User: The target is a bacterial EthD domain-containing protein: MDVRDFVDYYENKHVPFICSLAPVPAVYKRSYLKRGDALNMEDAAIGFDVVTETVFPDRAALQAWLGKIFAPGTRERVFADEEKFLDRSRYWAYVVEERVTSESCR

The starting binder is a nanobody: QLQLVESGGGLVQAGGSMRLSCAASGSIIDYFVGWHRQAPGKQRELVAAILGEVPDYDDSVKGRFTISRDNTKNTVYLQMNSLKVEDTAVYYCARSLIFRMEDDYWGQGTQVTVSS

The predicted pose of the binder on its target:
Amino acid sequence: MDVRDFVDYYENKHVPFICSLAPVPAVYKRSYLKRGDALNMEDAAIGFDVVTETVFPDRAALQAWLGKIFAPGTRERVFADEEKFLDRSRYWAYVVEERVTSESCR
Amino acid sequence: QLQLVESGGGLVQAGGSMRLSCAASGSIIDYFVGWHRQAPGKQRELVAAILGEVPDYDDSVKGRFTISRDNTKNTVYLQMNSLKVEDTAVYYCARSLIFRMEDDYWGQGTQVTVSS
């Protein structure tokens, strides 16, 4: 699958499908790598093309969303859809703690 | 190594109720915990699962069974009401990873027998 077909599937098929299963998180975004950009610190060993971020107010909200998306009857459909455009051998997921510098930083 | 221990099974008449318990030796808060059942001559099937406070049920038990959890006891419950003869099976508790379709720990099973 070329990059344009990958982005098209994720944005126009997968995201609408996920949004049909549970309320949209406060943030649900995809950041696609622009490979070959002159501003990159390029590393050919990087094995992913997109970073997907979902943001929740607390851990209970994250669990509620995951519980709807990955419920046993539903998760088979989610995994099947992911196999159409994702390489599961290059799939990583992390809970993170975000730190954001404010505009008032001096 | 996590251990899952089921209890609460036994003999009950059709129309009756029964509560199964699945006690875990460690934390299960961030995992799906599911109840599966296997009737004689049939394949094991998922009956209910829970992650956090979000339950999910097989259509054959919706409205009759309720899955819940007590995180202070690391225990998941299956309240079974309006039991039918076809609910007769060995019931197993299992934990599964959120992002995989496989269960990584299983209990020993508890027999539920519903007589007419």

Where do they meet?

Reply: The site is mostly helical, running from target Arg59 to Glu83, with loop contributions from Ala71 to Gly73, Arg88 and Tyr91. Numbering is sequential along each chain, not an antibody scheme. All structures and binding effects here are inferred by computation, not measured.

In the binder's CDR1, Asp30 forms a salt bridge with target Arg59, and Phe32 rests against target Gly67, Phe70 and Ala71. CDR2 lies along the target from Ala64 to Pro72, while CDR3 covers hydrophobic target residues including Leu66, Phe70 and Phe79.

User: What does the binder gain or lose from Asp58Leu/Phe99Gly?

Reply: Predicted binding is stronger, and this variant becomes the current lead. Binder Asp58 has no steady partner, whereas leucine meets target Pro72, a suitably nonpolar neighbor. Gly99 gives up most of the phenylalanine's contact with target Leu66, Phe70 and Ala93. The pose shifts, loosening contacts with target Gln63 and Gly67, while binder Arg100 and Glu102 gain salt bridges to target Glu82 and Arg88, respectively. Neither edit can be credited alone.

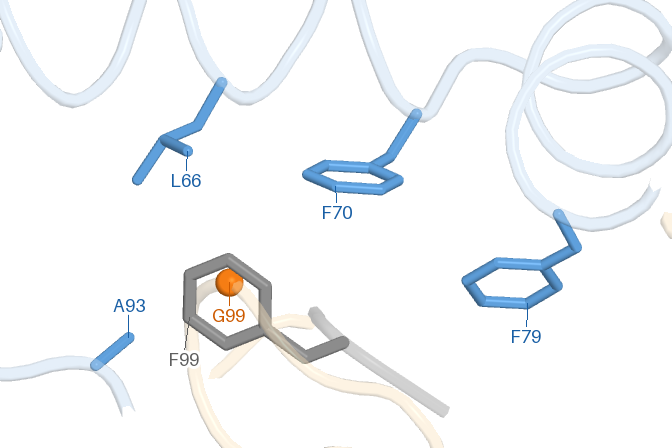
Phe99Gly near target Leu66, Phe70, Phe79 and Ala93, with the old side chain gray, the new one orange and target residues blue. Each close-up shows one of several predicted models, with close polar atoms joined by dashes; the text goes by what most predictions agree on, which may be fewer bonds.

User: What about Asp30Asn/Leu51Ile?

Reply: Predicted affinity decreases. Neutral Asn30 loses the aspartate's salt bridge to target Arg59 and its hydrogen bond to target Gln63. Ile51 keeps the leucine's contacts with target Gln63 and Leu66, so the missing charge is the likelier cause.

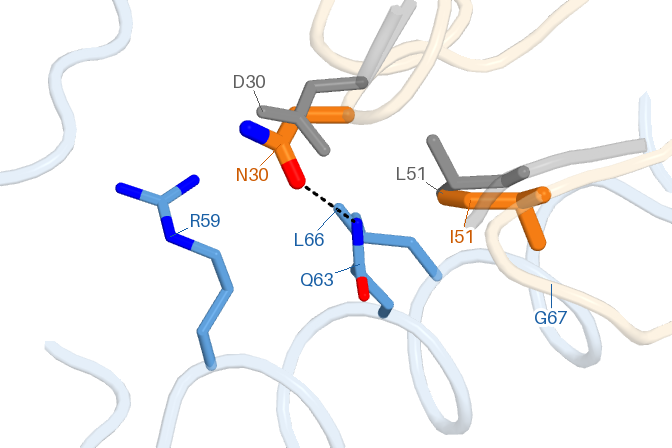
Asp30Asn/Leu51Ile beside target Arg59, Gln63, Leu66 and Gly67.

User: And Gly52Lys/Asp56Ser?

Reply: The pair is predicted to diminish binding. Lys52 presses against target Gln63, which glycine only grazes, while Ser56 retains the aspartate's contact with target Ala71. Binder Phe32 even gains contacts, so the interface offers no clear explanation.

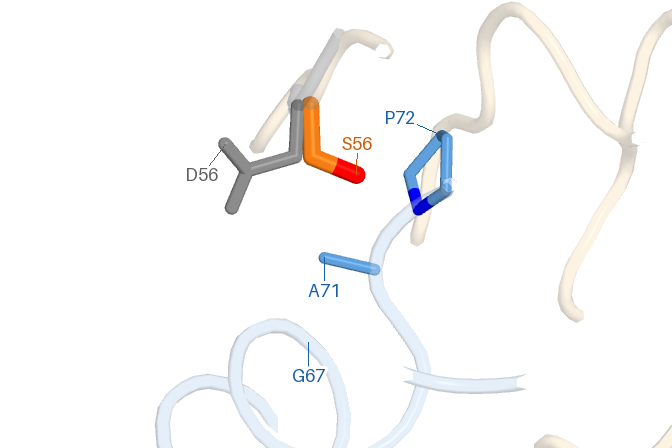
Asp56Ser with target Gly67, Ala71 and Pro72.

User: How does Ser96Tyr/Met101His fare?

Reply: Predicted binding is far weaker. In the current lead, Ser96 has no stable target contact, and Met101 nestles among target Phe70, Arg75 and Phe79. The variant cannot be placed reliably, so its contacts are unknown. A polar histidine may suit that patch poorly, or tyrosine may disturb CDR3.

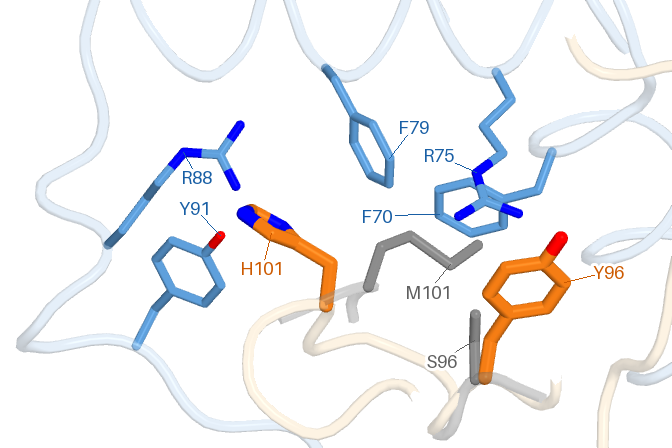
Ser96Tyr/Met101His laid onto the earlier design's pose, near target Phe70, Arg75, Phe79, Arg88 and Tyr91.

User: What happens with Leu58Met/Arg100Trp?

Reply: This step is predicted to be harmful. Met58 only brushes target Pro72, where leucine sits firmly. Trp100 reaches target Leu66 but forfeits the arginine's salt bridge with target Glu82 and its contact with target Tyr91. Either loss could matter.

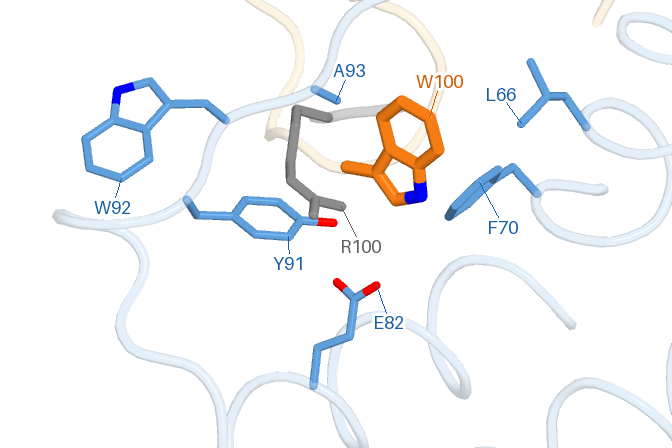
Arg100Trp among target Leu66, Phe70, Glu82 and Tyr91.

User: What does Glu102Asp do?

Reply: It is predicted to diminish binding. The shorter acid still pairs with target Arg88, but binder Arg100 loses hold of target Glu82 and Tyr91. Maintaining the bridge with less reach may pull the loop out of position.

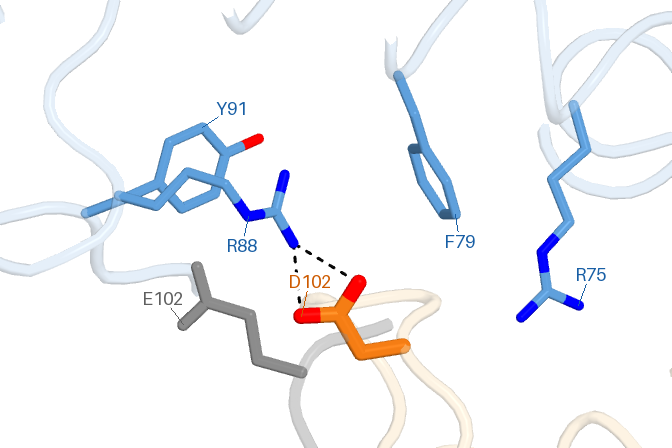
Glu102Asp near target Arg75, Phe79, Arg88 and Tyr91.

User: And Glu102Arg/Asp103Phe?

Reply: Predicted affinity decreases sharply. Binder Glu102 pairs with target Arg88 in the current lead, while binder Asp103 has no steady partner. No dependable pose emerges for the variant, but removing two acids and adding a positive charge near a target arginine plausibly creates repulsion.

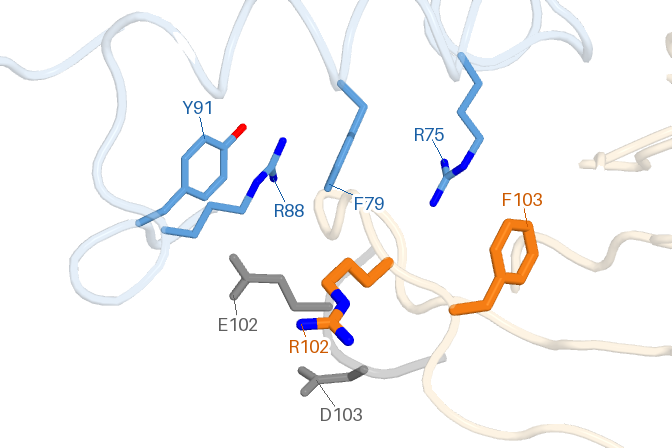
Glu102Arg/Asp103Phe with target Arg75, Phe79, Arg88 and Tyr91.

User: What about Asp56Ser by itself?

Reply: It is predicted to boost binding and joins the current lead. Serine touches target Ala71 as aspartate does, and a small neutral group may suit that nonpolar spot better. Binder Val54 and Ile98 gain contacts with target Ala64 and Phe70, respectively, though others lapse, including the bridge to target Glu82. This points to Gly52Lys as the liability in the earlier pairing.

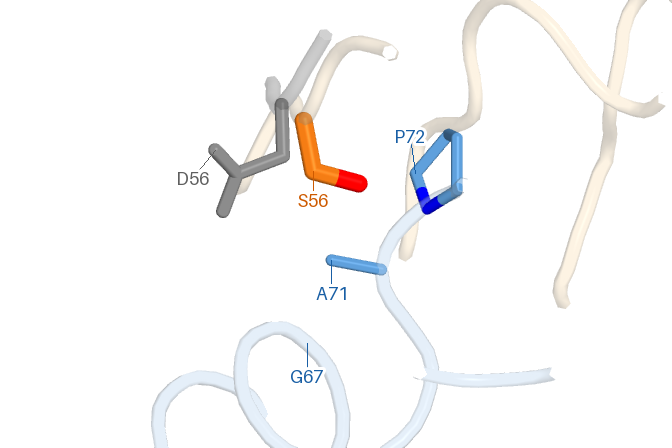
Asp56Ser beside target Gly67, Ala71 and Pro72.

User: How does Gly52Asp compare?

Reply: Predicted binding is much weaker. Aspartate leans on target Gln63, which glycine hardly reaches, and the contacts just gained by binder Val54 and Ile98 disappear. With both charges faring poorly, position 52 may need glycine's small size or backbone freedom.

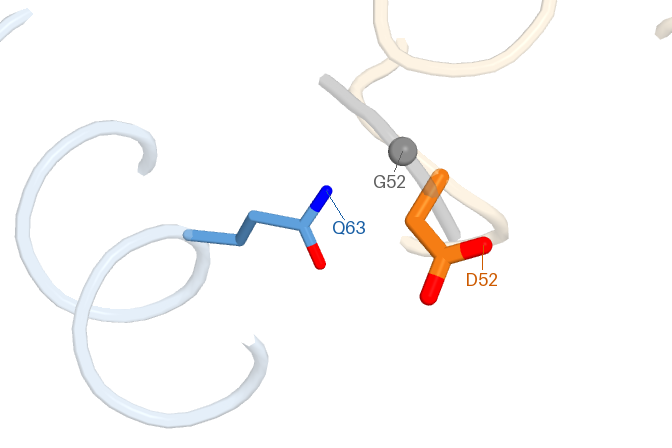
Gly52Asp next to target Gln63.

User: What comes of Phe32Trp/Ser56Lys?

Reply: Together they are predicted to be very harmful. Trp32 touches target Gly67 instead of the phenylalanine's partners, Phe70 and Arg75. Lys56 spreads beyond target Ala71 to Gly67 and Pro72, and binder Val54 and Ile98 again lose contacts. The larger side chains may crowd the interface.

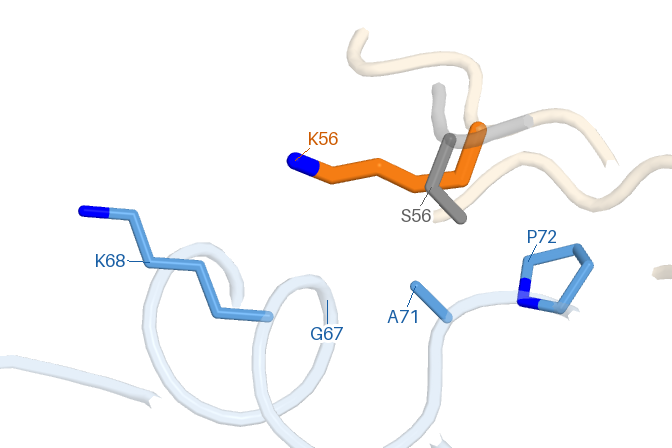
Ser56Lys near target Gly67, Lys68, Ala71 and Pro72.

User: And Asp30Thr?

Reply: Predicted affinity decreases. Threonine makes no lasting contact, giving up both the salt bridge to target Arg59 and the hydrogen bond to target Gln63. This single edit supports the inference that an acid belongs here.

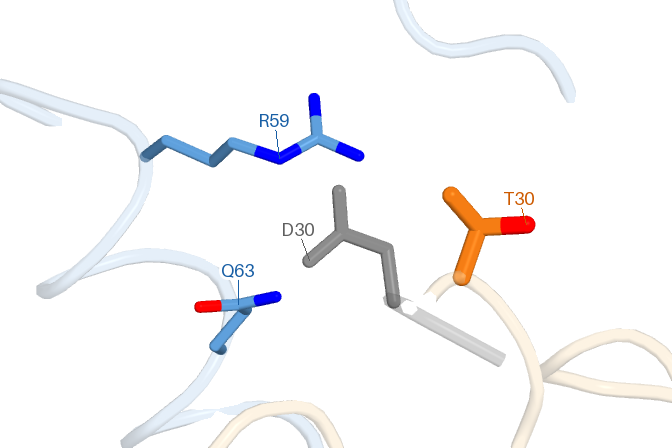
Asp30Thr with target Arg59 and Gln63.

User: What does Leu51Tyr do?

Reply: With tyrosine, predicted binding is weaker. It meets target Gln63 and Leu66 just as leucine does, but binder Ile98 slips off target Phe70. The ring may be too bulky to let its neighbors settle against the helix.

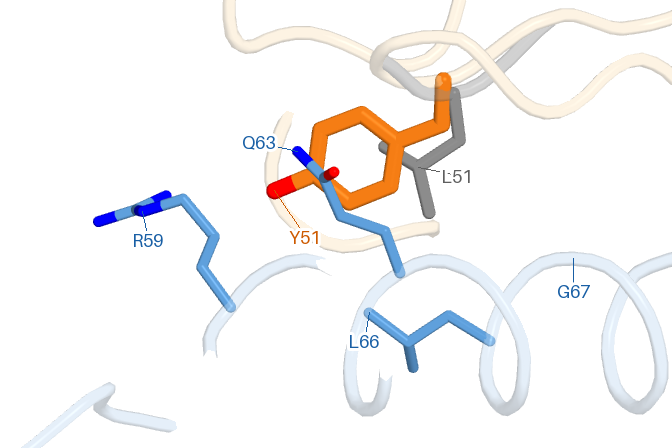
Leu51Tyr beside target Arg59, Gln63, Leu66 and Gly67.

User: How about Gly52Tyr/Ser56Met?

Reply: This step is predicted to diminish binding greatly. Tyr52 lies against target Gln63 and hydrogen-bonds to target Arg59, which loses its salt bridge with binder Asp30. Met56 extends past target Ala71 to Gly67 and Pro72, as lysine does. The added contacts apparently displace more useful ones, though the blame cannot be divided.

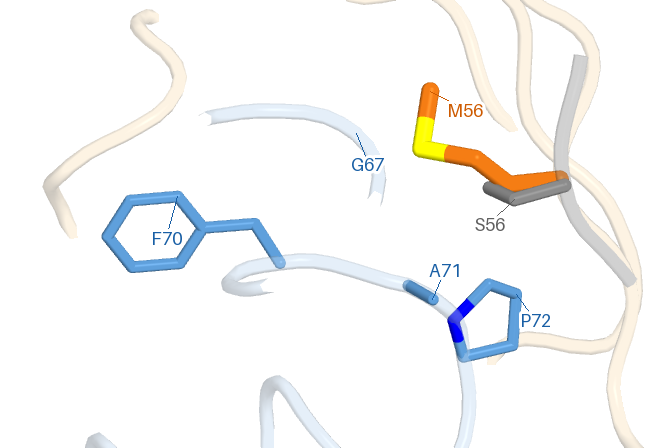
Ser56Met near target Gly67, Phe70, Ala71 and Pro72.

User: What happens with Phe32Tyr/Val54Asn?

Reply: Predicted affinity increases, and both edits enter the current lead. Tyr32 keeps the ring contacts with target Phe70 and Arg75 and adds a hydrogen bond to that phenylalanine's backbone. Asn54, like valine, rests on target Ala64. Binder Leu46 and Ala49 also pick up target Arg75 and Pro72, respectively. The new hydrogen bond is an attractive explanation, but no variant isolates it.

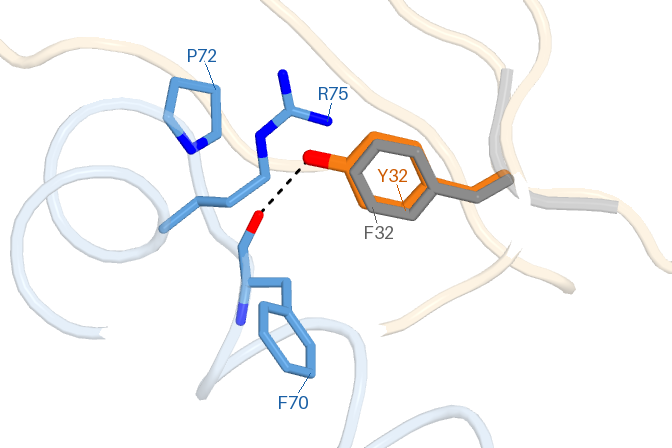
Phe32Tyr with target Phe70, Pro72 and Arg75.

User: And Leu51Arg/Ile98Glu?

Reply: Predicted binding is far weaker. Glu98 abandons the isoleucine's contacts with target Leu66 and Phe70. Arg51 keeps target Leu66 but trades Gln63 for Gly67 and Phe70. The pose shifts, and the hydrogen bond to the target Phe70 backbone passes from binder Tyr32 to Arg51. Placing charges against this hydrophobic patch is probably costly.

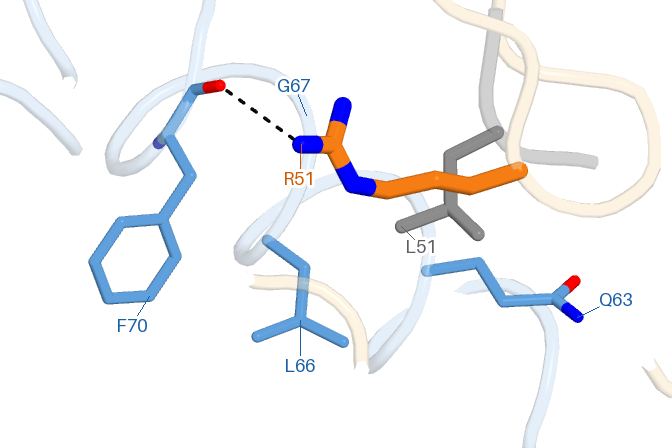
Leu51Arg among target Gln63, Leu66, Gly67 and Phe70.

User: How does Asn54Phe/Ser56Asp fare?

Reply: Predicted affinity is essentially unchanged, so the current lead stays. Phe54 extends its reach from target Ala64 to Ala60 and Gln63, while Asp56 keeps target Ala71. The broader contact might offset the loss of serine, or both effects might be small here.

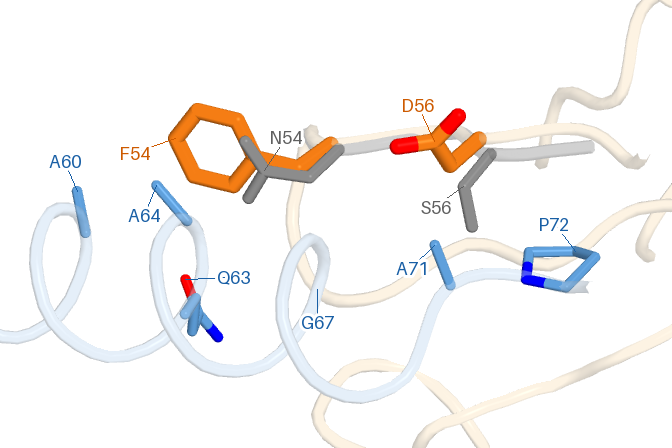
Asn54Phe/Ser56Asp along target Ala60, Gln63, Ala64 and Ala71.

User: What about Leu58Tyr?

Reply: It is predicted to be harmless but no better, and is not kept. Tyrosine preserves the contact with target Pro72 and adds Gly73, while binder Gly99 gains a backbone hydrogen bond to target Arg88. Covering the proline may be all this position needs to do.

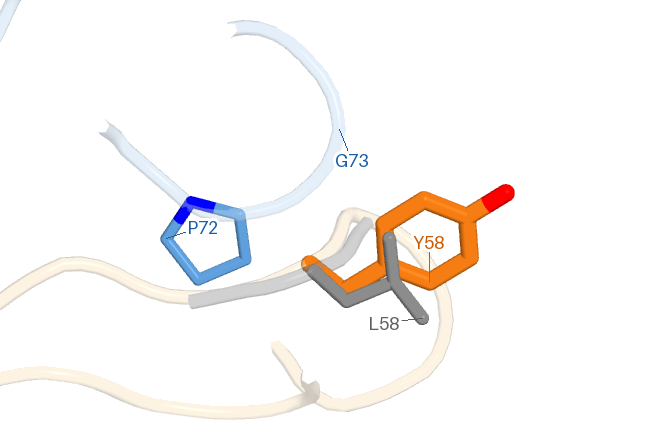
Leu58Tyr beside target Pro72 and Gly73.

User: And Gly99Tyr/Asp103Phe?

Reply: Predicted binding stays about level, leaving the current lead in place. Where glycine only skims the surface, Tyr99 contacts target Leu66, Phe70 and Ala93. Binder Asp103 by now forms a salt bridge with target Arg75, and phenylalanine lies against that arginine instead. Binder Arg100 and Met101 add backbone hydrogen bonds to it, so gains and losses may cancel.

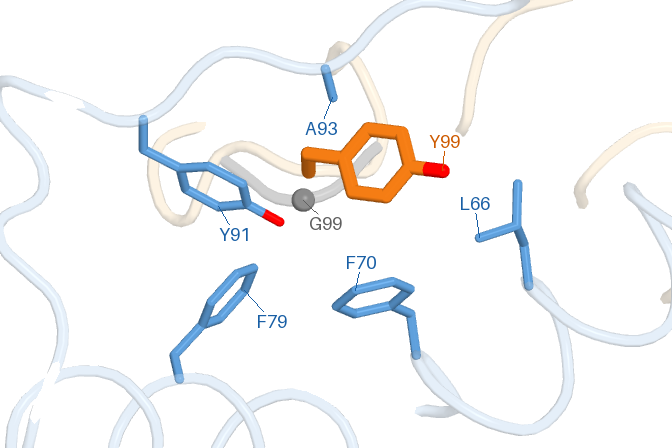
Gly99Tyr near target Leu66, Phe70, Phe79, Tyr91 and Ala93.

User: Which design ranks highest overall?

Reply: The one carrying Phe32Tyr/Val54Asn/Asp56Ser/Asp58Leu/Phe99Gly. Its predicted binding is far stronger than the starting nanobody's, and its interface is modelled with confidence.

Its sequence is: QLQLVESGGGLVQAGGSMRLSCAASGSIIDYYVGWHRQAPGKQRELVAAILGENPSYLDSVKGRFTISRDNTKNTVYLQMNSLKVEDTAVYYCARSLIGRMEDDYWGQGTQVTVSS

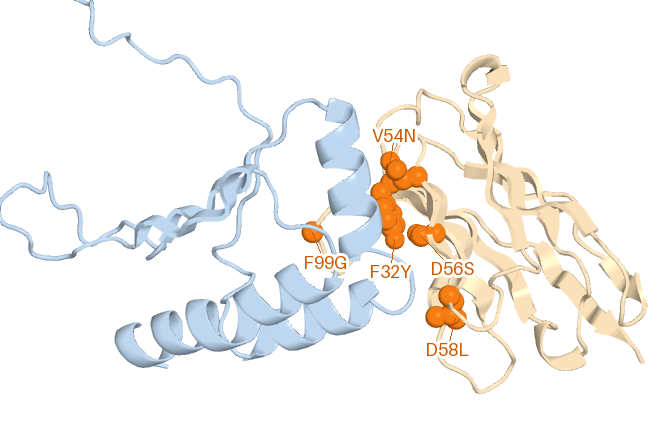
The whole final complex, with the target pale blue, the binder pale orange and side chains that differ from the start as orange spheres.

User: What does this target want from a binder?

Reply: The predictions favor a hydrophobic center flanked by acids. Binder Leu51, Ile98 and Met101 cover target Leu66, Phe70 and Phe79, while binder Tyr32 supplies both a ring and a hydrogen bond at target Phe70. At the edges, binder Asp30 pairs with target Arg59 and binder Asp103 with target Arg75, although the latter bridge appears replaceable. Binder Arg100 and Glu102 also look worth retaining, even though their salt bridges do not persist in the final model.

In CDR2, the predictions favor glycine at 52, a small residue such as serine at 56, and leucine or tyrosine at 58 over target Pro72. Position 54 seems more permissive.

They disfavor removing the acid at 30, adding a side chain at 52, enlarging 51 or shortening 102. On the less certain evidence of paired edits, they also argue against charges at 51 and 98, tryptophan at 32, long side chains at 56, histidine at 101 and a positive charge at 102.